Side-chain requirements of a minibinder against flagellar assembly factor FliW

The target is flagellar assembly factor FliW from Chlamydiia, or possibly one domain of it: MKAVDELKQRRLFVVDPIKKAIDKKTGLKSDKVVHFSEGLPAFEEVKDFVLINNKEEAPFLWIQAVSMPELAFVAIDPFLICPDYRPEITETDLKSLKVNKKEDVLILSIVNMKDHKAKCITTNLVGVILINWKEKLGKQAIIKNHQSYSIKYAVN

The starting design is a 63-residue minibinder: QPITVRQFKDFMAERIKENLSKTPKEKYDFVVRFLKGQGMYKLAEEFKKNGGDPDFVINELSK

The two are predicted to dock like this:
């Protein structure tokens, strides 16, 4: 709930920041780039991502790799689909993101579909994406109370 | 505000459509890598078997 409200209120630019960064070929970081120092699973070498949150595409957003136009993850606000969601973030994860107040952490969950013919889309409520928007730091973290939630929670 | 499989597929298809102004090789590489990154391995293989035509993928996502 709160994380999505923060996104909605701040409104990420609709402009495609990846095209601008790629077109310049200089590798310049924009102020909107979030650094994932440990990368993401299966793509640990890719560190820099942007959030693309277009009003017309709500409730979905992209976590888009800066260096790879084809690498992007679909994400959603987990509180939107699981209103009683109560993720417990470890102190270690908060510290690694330089988070002083847990209100300052944005929580997103990656959305998947088993295949294009599936009647179900799911989201990972266990390994959530945490972003300190002030510091532009992000990571995927396993919540402390992971046994209470599913990596394939039904969205629809 | 219900969330539907249709919304998700449209979201995916629009991303592919935004990249159709590339060269044929670039379009092929983009679609294959994009679908694999989404875990849509079966659709990626069908794309290759269907001559690497991005419209095939867009049509499948419209179903």
């Amino acid at each position: 709930m709160k994380a999505v409200d923060e996104l909605k209120q701040r409104r990420l630019f609709v402009v495609d920041p990846i095209k601008k960064a790629i077109d310049k070929k200089t590798g310049l970081k924009s102020d909107k780039v979030v650094h994932f120092s440990e990368g993401l699973p299966a793509f640990e070498e890719v560190k820099d991502f942007v959030l693309i949150n277009n009003k017309e595409e709500a409730p979905f957003l992209w976590i888009q790799a800066v260096s790879m136009p084809e690498l992007a993850f679909v994400a959603i606000d987990p509180f939107l689909i699981c209103p009683d969601y109560r993720p417990e973030i470890t102190e270690t994860d908060l510290k690694s993101l330089k988070v002083n107040k847990k209100e300052d952490v944005l929580i997103l969950s990656i959305v998947n579909m088993k295949d294009h013919k599936a009647k179900c889309i799911t989201t990972n409520l266990v390994g959530v994406i945490l972003i300190n928007w002030k510091e532009k730091l992000g990571k995927q973290a396993i919540i402390k109370n992971h046994q209470s939630y599913s990596i394939k929670y039904a969205v629809n | 505000q219900p969330i539907t499989v249709r919304q998700f597929k449209d979201f995916m298809a629009e991303r592919i459509k935004e990249n159709l102004s590339k060269t044929p090789k670039e379009k092929y590489d983009f679609v294959v890598r994009f679908l694999k990154g989404q875990g849509m391995y079966k659709l990626a293989e069908e794309f290759k078997k269907n001559g690497g035509d991005p419209d095939f993928v867009i049509n499948e996502l419209s179903k």

The site combines hydrophobic strand residues of the target, including W62, V74 and V111, with loops bearing F60, P69, E70, M113 and H116. The binder lays its first helix across this surface, places its second beside target P69 and E70, and approaches target H116 with its third and fourth. All structures and binding outcomes described here are computed predictions, not measurements.

The first mutant is F11M/N59K. Binder F11, in the first helix, lies against target E57, F60, L61, W62 and V74, while N59, in the fourth, makes no lasting contact. With these mutations, the binder is predicted to bind much more tightly. M11 keeps the same partners except L61, and binder T4, Q7 and M12 gain contacts as I3 loses its own. Flexible methionine may let the helix settle better, although its effect cannot be separated from that of K59, which stays off the interface. Both mutations are carried forward.

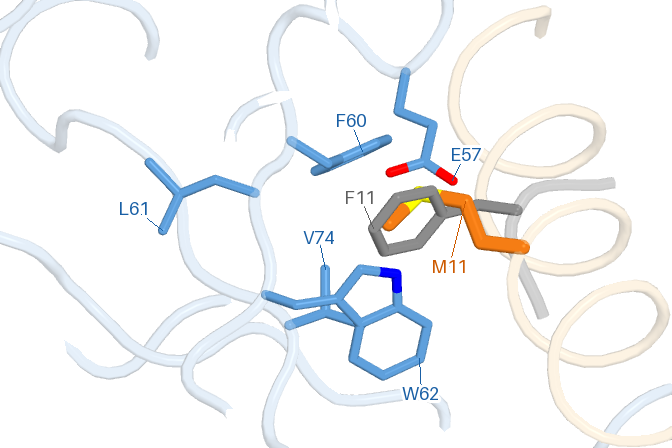
F11M among target E57, F60, L61, W62 and V74, with the old side chain gray, the new one orange and target residues blue. Each close-up shows one of several predicted models, with close polar atoms joined by dashes; a bond that most other predictions lack is treated as absent in the text.

In K9Y/E46S, the first-helix lysine being replaced rests on target M113 and hydrogen-bonds to the H116 backbone, while binder E46 only grazes H116. Predicted affinity is much lower than that of the best design so far. Y9 keeps the hydrogen bond and adds packing with target H116 and K119, but contacts shift near the binder's N-terminus. The local gains do not explain the decline.

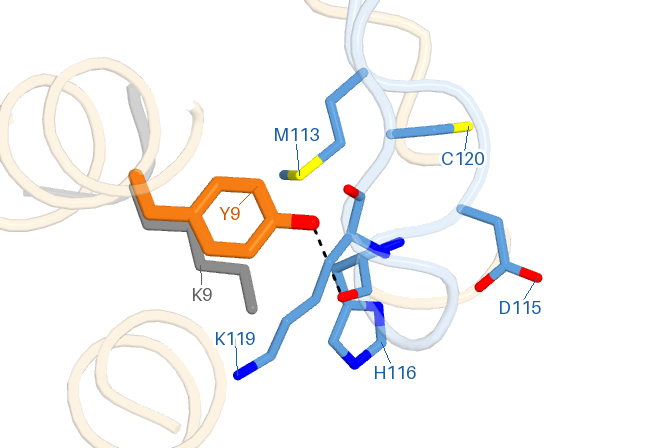
K9Y beside target M113, H116 and K119.

M11I/Q38R alters the methionine lying on target F60, W62 and V74, and a second-helix glutamine bonded to the target A72 backbone. Computed affinity worsens sharply. Both new residues keep their predecessors' partners, and R38 also reaches target F73, yet binder M12 leaves target W62 and binder F34 leaves target E70. Branched isoleucine or the longer arginine may unsettle neighbouring packing.

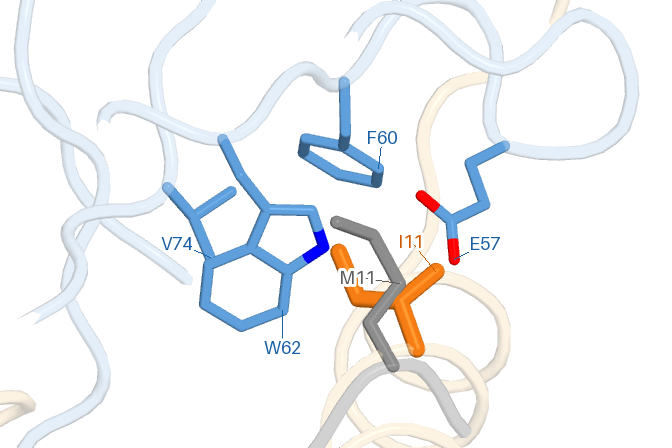
M11I with target E57, F60, W62 and V74.

F34E/L43E places acids where binder F34 meets target W62 and E70, and where L43, in the third helix, meets target H116. The pair is predicted to be strongly affinity-reducing. No reliable binding arrangement emerges, plausibly because hydrophobic packing is removed and a negative charge arrives beside target E70.

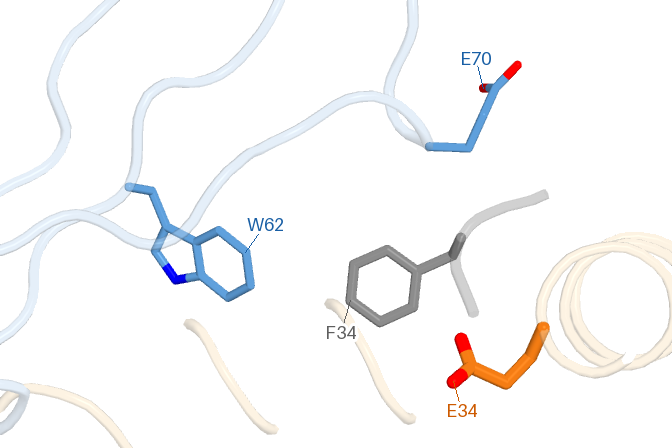
F34E, overlaid on the earlier design's pose, with target W62 and E70.

F30E/Q38F changes the second helix, where F30 covers target P69 and E70 and Q38 bonds to the target A72 backbone. The modelled effect on binding is highly unfavorable. The binder cannot be placed with confidence. Glutamate may repel target E70, and a phenylalanine side chain cannot supply the glutamine's hydrogen bond.

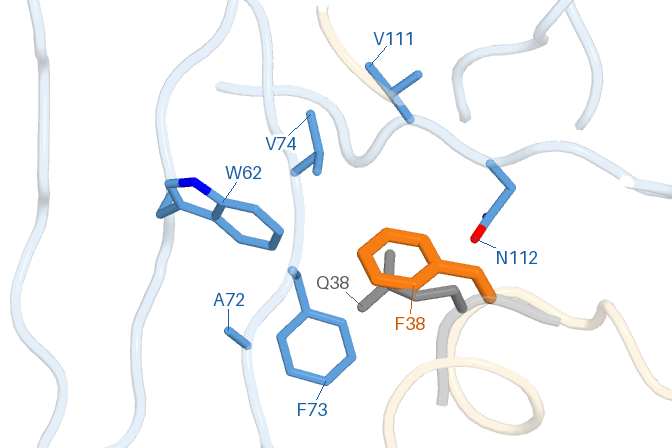
Q38F, overlaid on the earlier design's pose, near target W62, A72, F73 and V74.

F8L/L43M exchanges hydrophobic residues for others. Binder F8 sits among target V74, V111, N112, M113 and I121, and binder L43 against target H116. In the prediction, this mutant looks like a large step backward. M43 still meets H116, but L8 no longer reaches target V111 or N112, suggesting that leucine underfills the space the ring occupies.

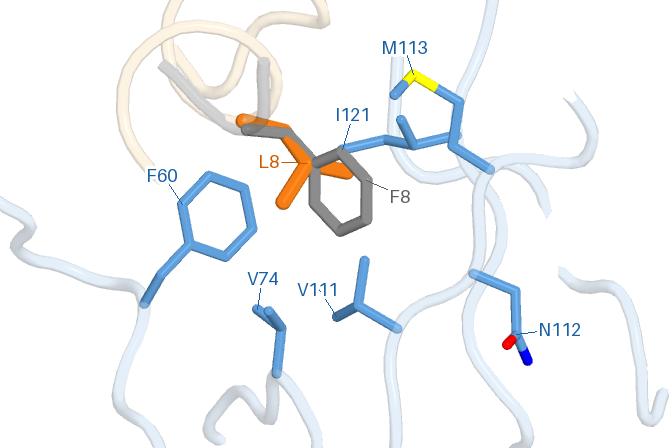
F8L among target V74, V111, N112, M113 and I121.

F8N/F34R replaces that same ring and the one lying on target W62 and E70. With these mutations, the binder is expected to bind less tightly. N8 touches only target F60 and M113. R34 lies on target W62 and A72 and hydrogen-bonds to Q64 and the P69 and E70 backbones, while binder R15, R33 and Q38 lose their previous polar links. The new bonds may partly offset the losses, which would explain a milder decline than that of F8L/L43M.

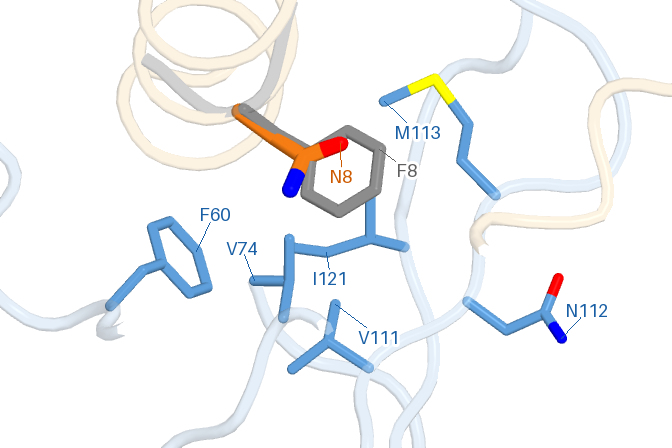
F8N among target F60, V74, V111, M113 and I121.

In Q7E/F30E, the original glutamine rests on target E57 and F60 and bonds to the E56 and A58 backbones, while the phenylalanine covers target P69 and E70. Predicted affinity falls far below that of the best design so far. No dependable complex is obtained. Each glutamate would face acidic target residues, making repulsion a reasonable explanation.

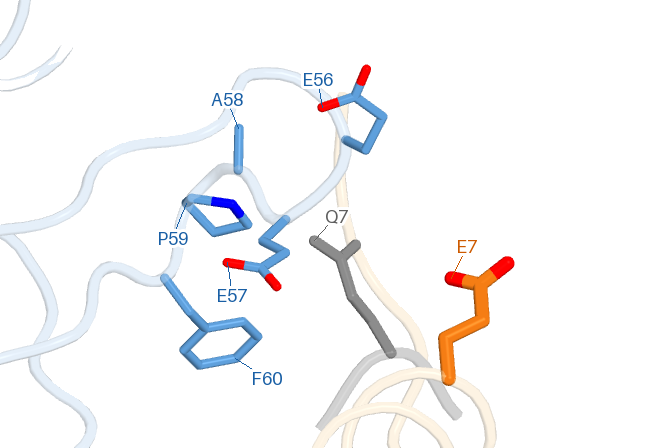
Q7E beside target E56, E57, A58, P59 and F60.

E60H/L61P alters the binder's fourth helix, where both original residues brush target H116 and E60 also skims target K117. Computed affinity worsens greatly, and the binder's position becomes uncertain. Such light contacts hardly account for this, but proline may disrupt the helix.

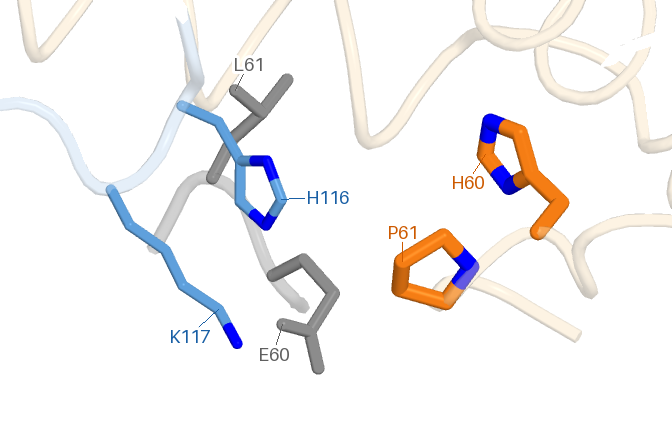
Binder E60H/L61P, overlaid on the earlier design's pose, with target H116 and K117.

M12Y/L61S replaces a first-helix methionine resting on target W62 and the binder leucine that brushes target H116. The prediction classes the pair as strongly affinity-reducing, with no well-defined complex. Tyrosine may be too bulky beside W62, or serine may weaken the binder's own packing.

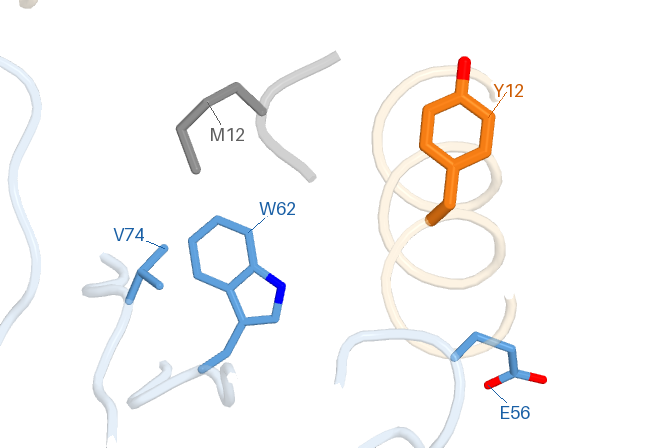
M12Y, overlaid on the earlier design's pose, with target E56, W62 and V74.

M12L/R15K changes first-helix residues that both lie against target W62, with R15 also hydrogen-bonding to target Q64. The predicted effect on binding is favorable. L12 and K15 preserve these interactions, and binder K9 gains packing on target H116. The nearly unchanged contacts leave the cause unclear, though side chains with fewer rotatable bonds may be cheaper to fix in place. Both mutations join F11M/N59K in the best design so far.

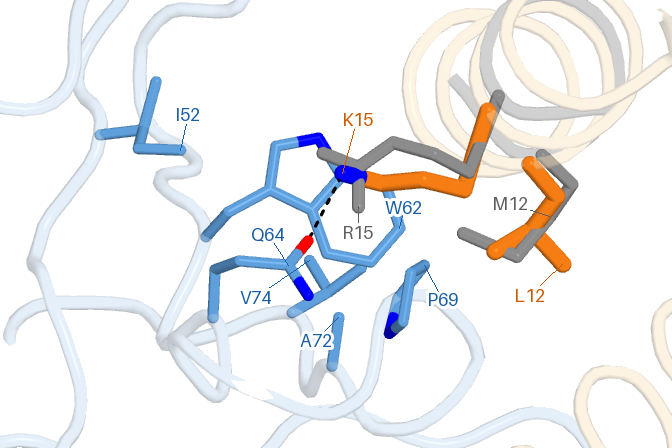
M12L/R15K near target W62, Q64, P69 and V74.

F34W/M40R alters the ring on target W62 and E70 and a binder loop methionine touching target M113 and H116. As modelled, this mutant looks like a major setback, and it finds no convincing placement. Tryptophan may crowd W62, while arginine would bring charge against hydrophobic M113.

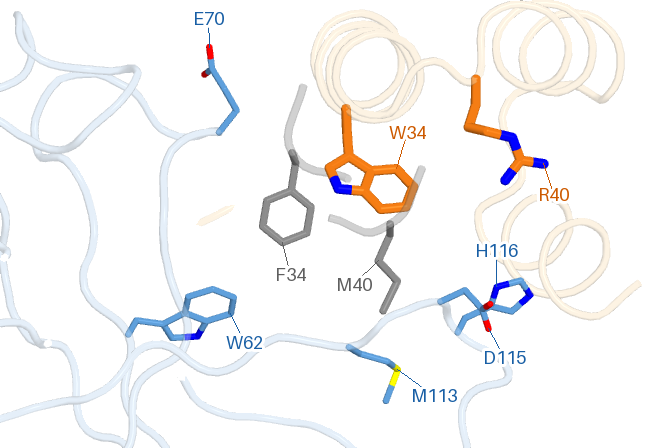
F34W/M40R, overlaid on the earlier design's pose, with target W62, E70, M113 and H116.

M11F/Q38R restores the starting ring where M11 meets target E57, F60, W62 and V74, and replaces the glutamine bonded to target A72. With these mutations, the binder is predicted to bind far less tightly. Its contacts cannot be assigned reliably. The result fits a preference for methionine at position 11, but Q38R also accompanies M11I and could underlie both declines.

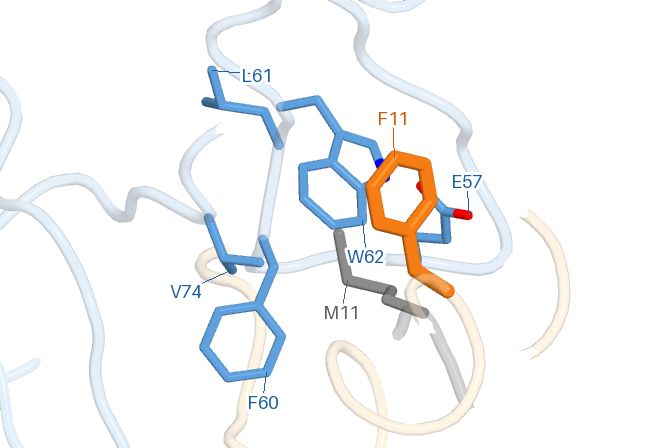
M11F, overlaid on the earlier design's pose, among target E57, F60, L61, W62 and V74.

In G39S/L43R, the original loop glycine lightly touches target K114, and the leucine leans on target H116. Modelled affinity is much lower than that of the best design so far, and the binding mode is unresolved. The loop may need glycine's backbone freedom, or arginine may suit this lysine-bearing target loop poorly.

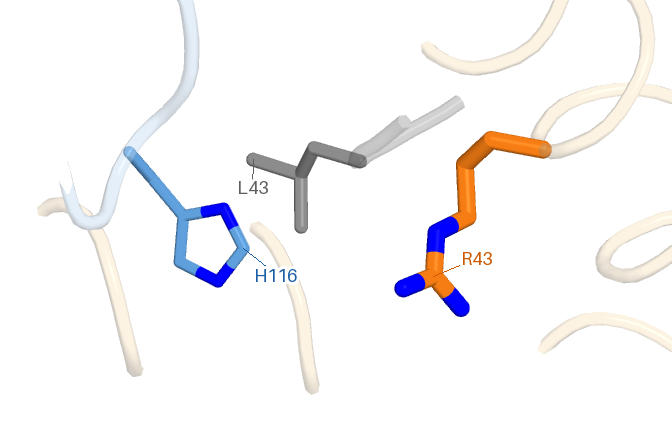
L43R, overlaid on the earlier design's pose, beside target H116.

L43V/E60P affects partners of target H116, which lies against binder L43 and hydrogen-bonds to binder E60 in the best design so far. Predicted affinity drops steeply, leaving no trustworthy arrangement. Valine has a shorter reach, and proline both removes the bonding carboxylate and may distort the fourth helix.

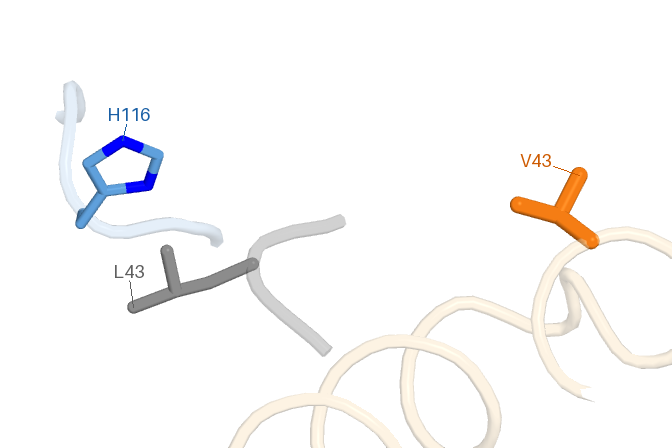
L43V, overlaid on the earlier design's pose, beside target H116.

N19E/F30E replaces a first-helix asparagine that grazes target P69 and the ring covering target P69 and E70. The pair is computed to be strongly affinity-reducing, with no settled complex. Every mutant containing F30E fares this way, which suggests that an acid is unwelcome beside E70, although the mutation is never tested alone.

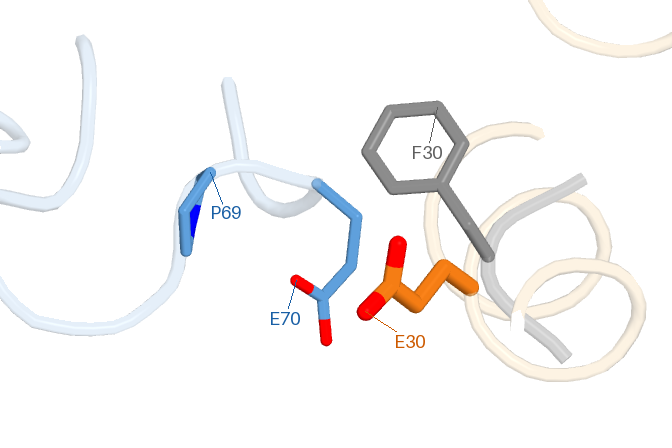
F30E with target P69 and E70.

K9W/F30R exchanges the lysine contacting target M113 and H116 and puts a positive charge in place of the ring on target P69 and E70. The predicted effect is highly unfavorable, and no clear interface forms. A charge complementary to E70 may be no substitute for ring packing, or tryptophan may not fit beside H116.

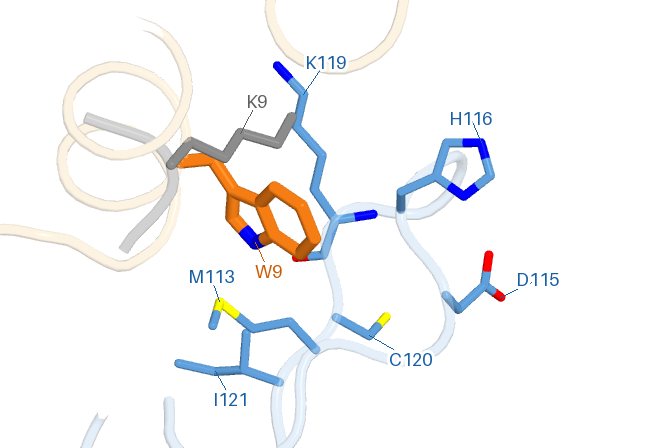
K9W near target M113, D115, H116 and K119.

K15Q/F30I changes the lysine that meets target W62 and Q64, together with the ring on target P69 and E70. By prediction, this mutant looks like a large step backward. Q15 stays on W62 but loses the Q64 hydrogen bond, I30 keeps E70 but loses P69, and the binder's N-terminal contacts rearrange. Both replacements may be too short to span their predecessors' partners.

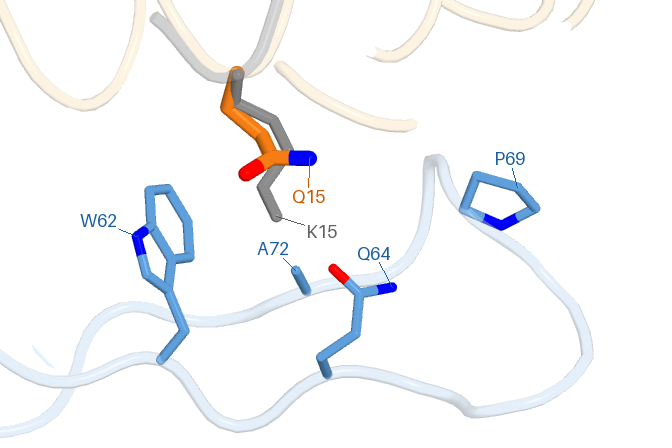
K15Q with target W62, Q64, P69 and A72.

The best design overall carries F11M/M12L/R15K/N59K and is predicted to bind far better than the starting design, through a confidently modelled interface: QPITVRQFKDMLAEKIKENLSKTPKEKYDFVVRFLKGQGMYKLAEEFKKNGGDPDFVIKELSK

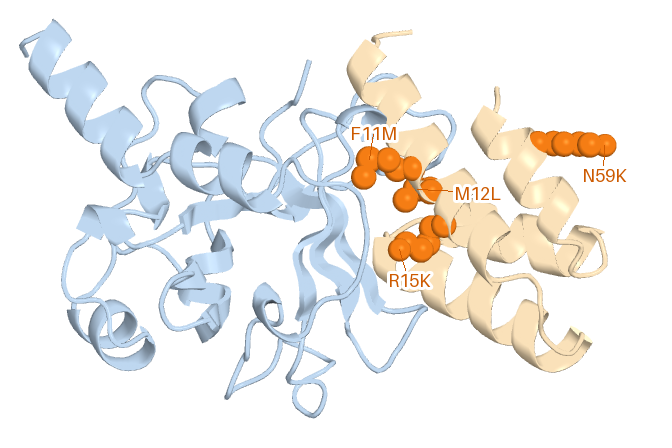
The final complex, with the target pale blue, the binder pale orange and side chains that differ from the start shown as orange spheres.

Because every mutant carries two mutations, preferences at single positions remain inferences. The predictions favor a first helix with a closely fitted hydrophobic face: phenylalanine at position 8 among target V74, V111, M113 and I121, flexible methionine at 11 across target F60, W62 and V74, and leucine at 12 on W62. Lysines flank this face, with binder K9 bonding to the target H116 backbone and binder K15 to target Q64, while binder T4, V5 and Q7 extend the contact surface.

In the second helix, the predictions favor phenylalanines at 30 and 34 over target P69, E70 and W62, alongside a salt bridge from binder R33 to target E70 and a hydrogen bond from binder Q38 to the target A72 backbone. Around target H116, they favor keeping binder M40 and L43 for packing and E60 for hydrogen bonding. They argue against new acids facing target E56, E57 or E70, charges in place of the hydrophobic contacts, smaller residues at binder position 8, larger aromatics at 9, 12 or 34, and proline in the fourth helix.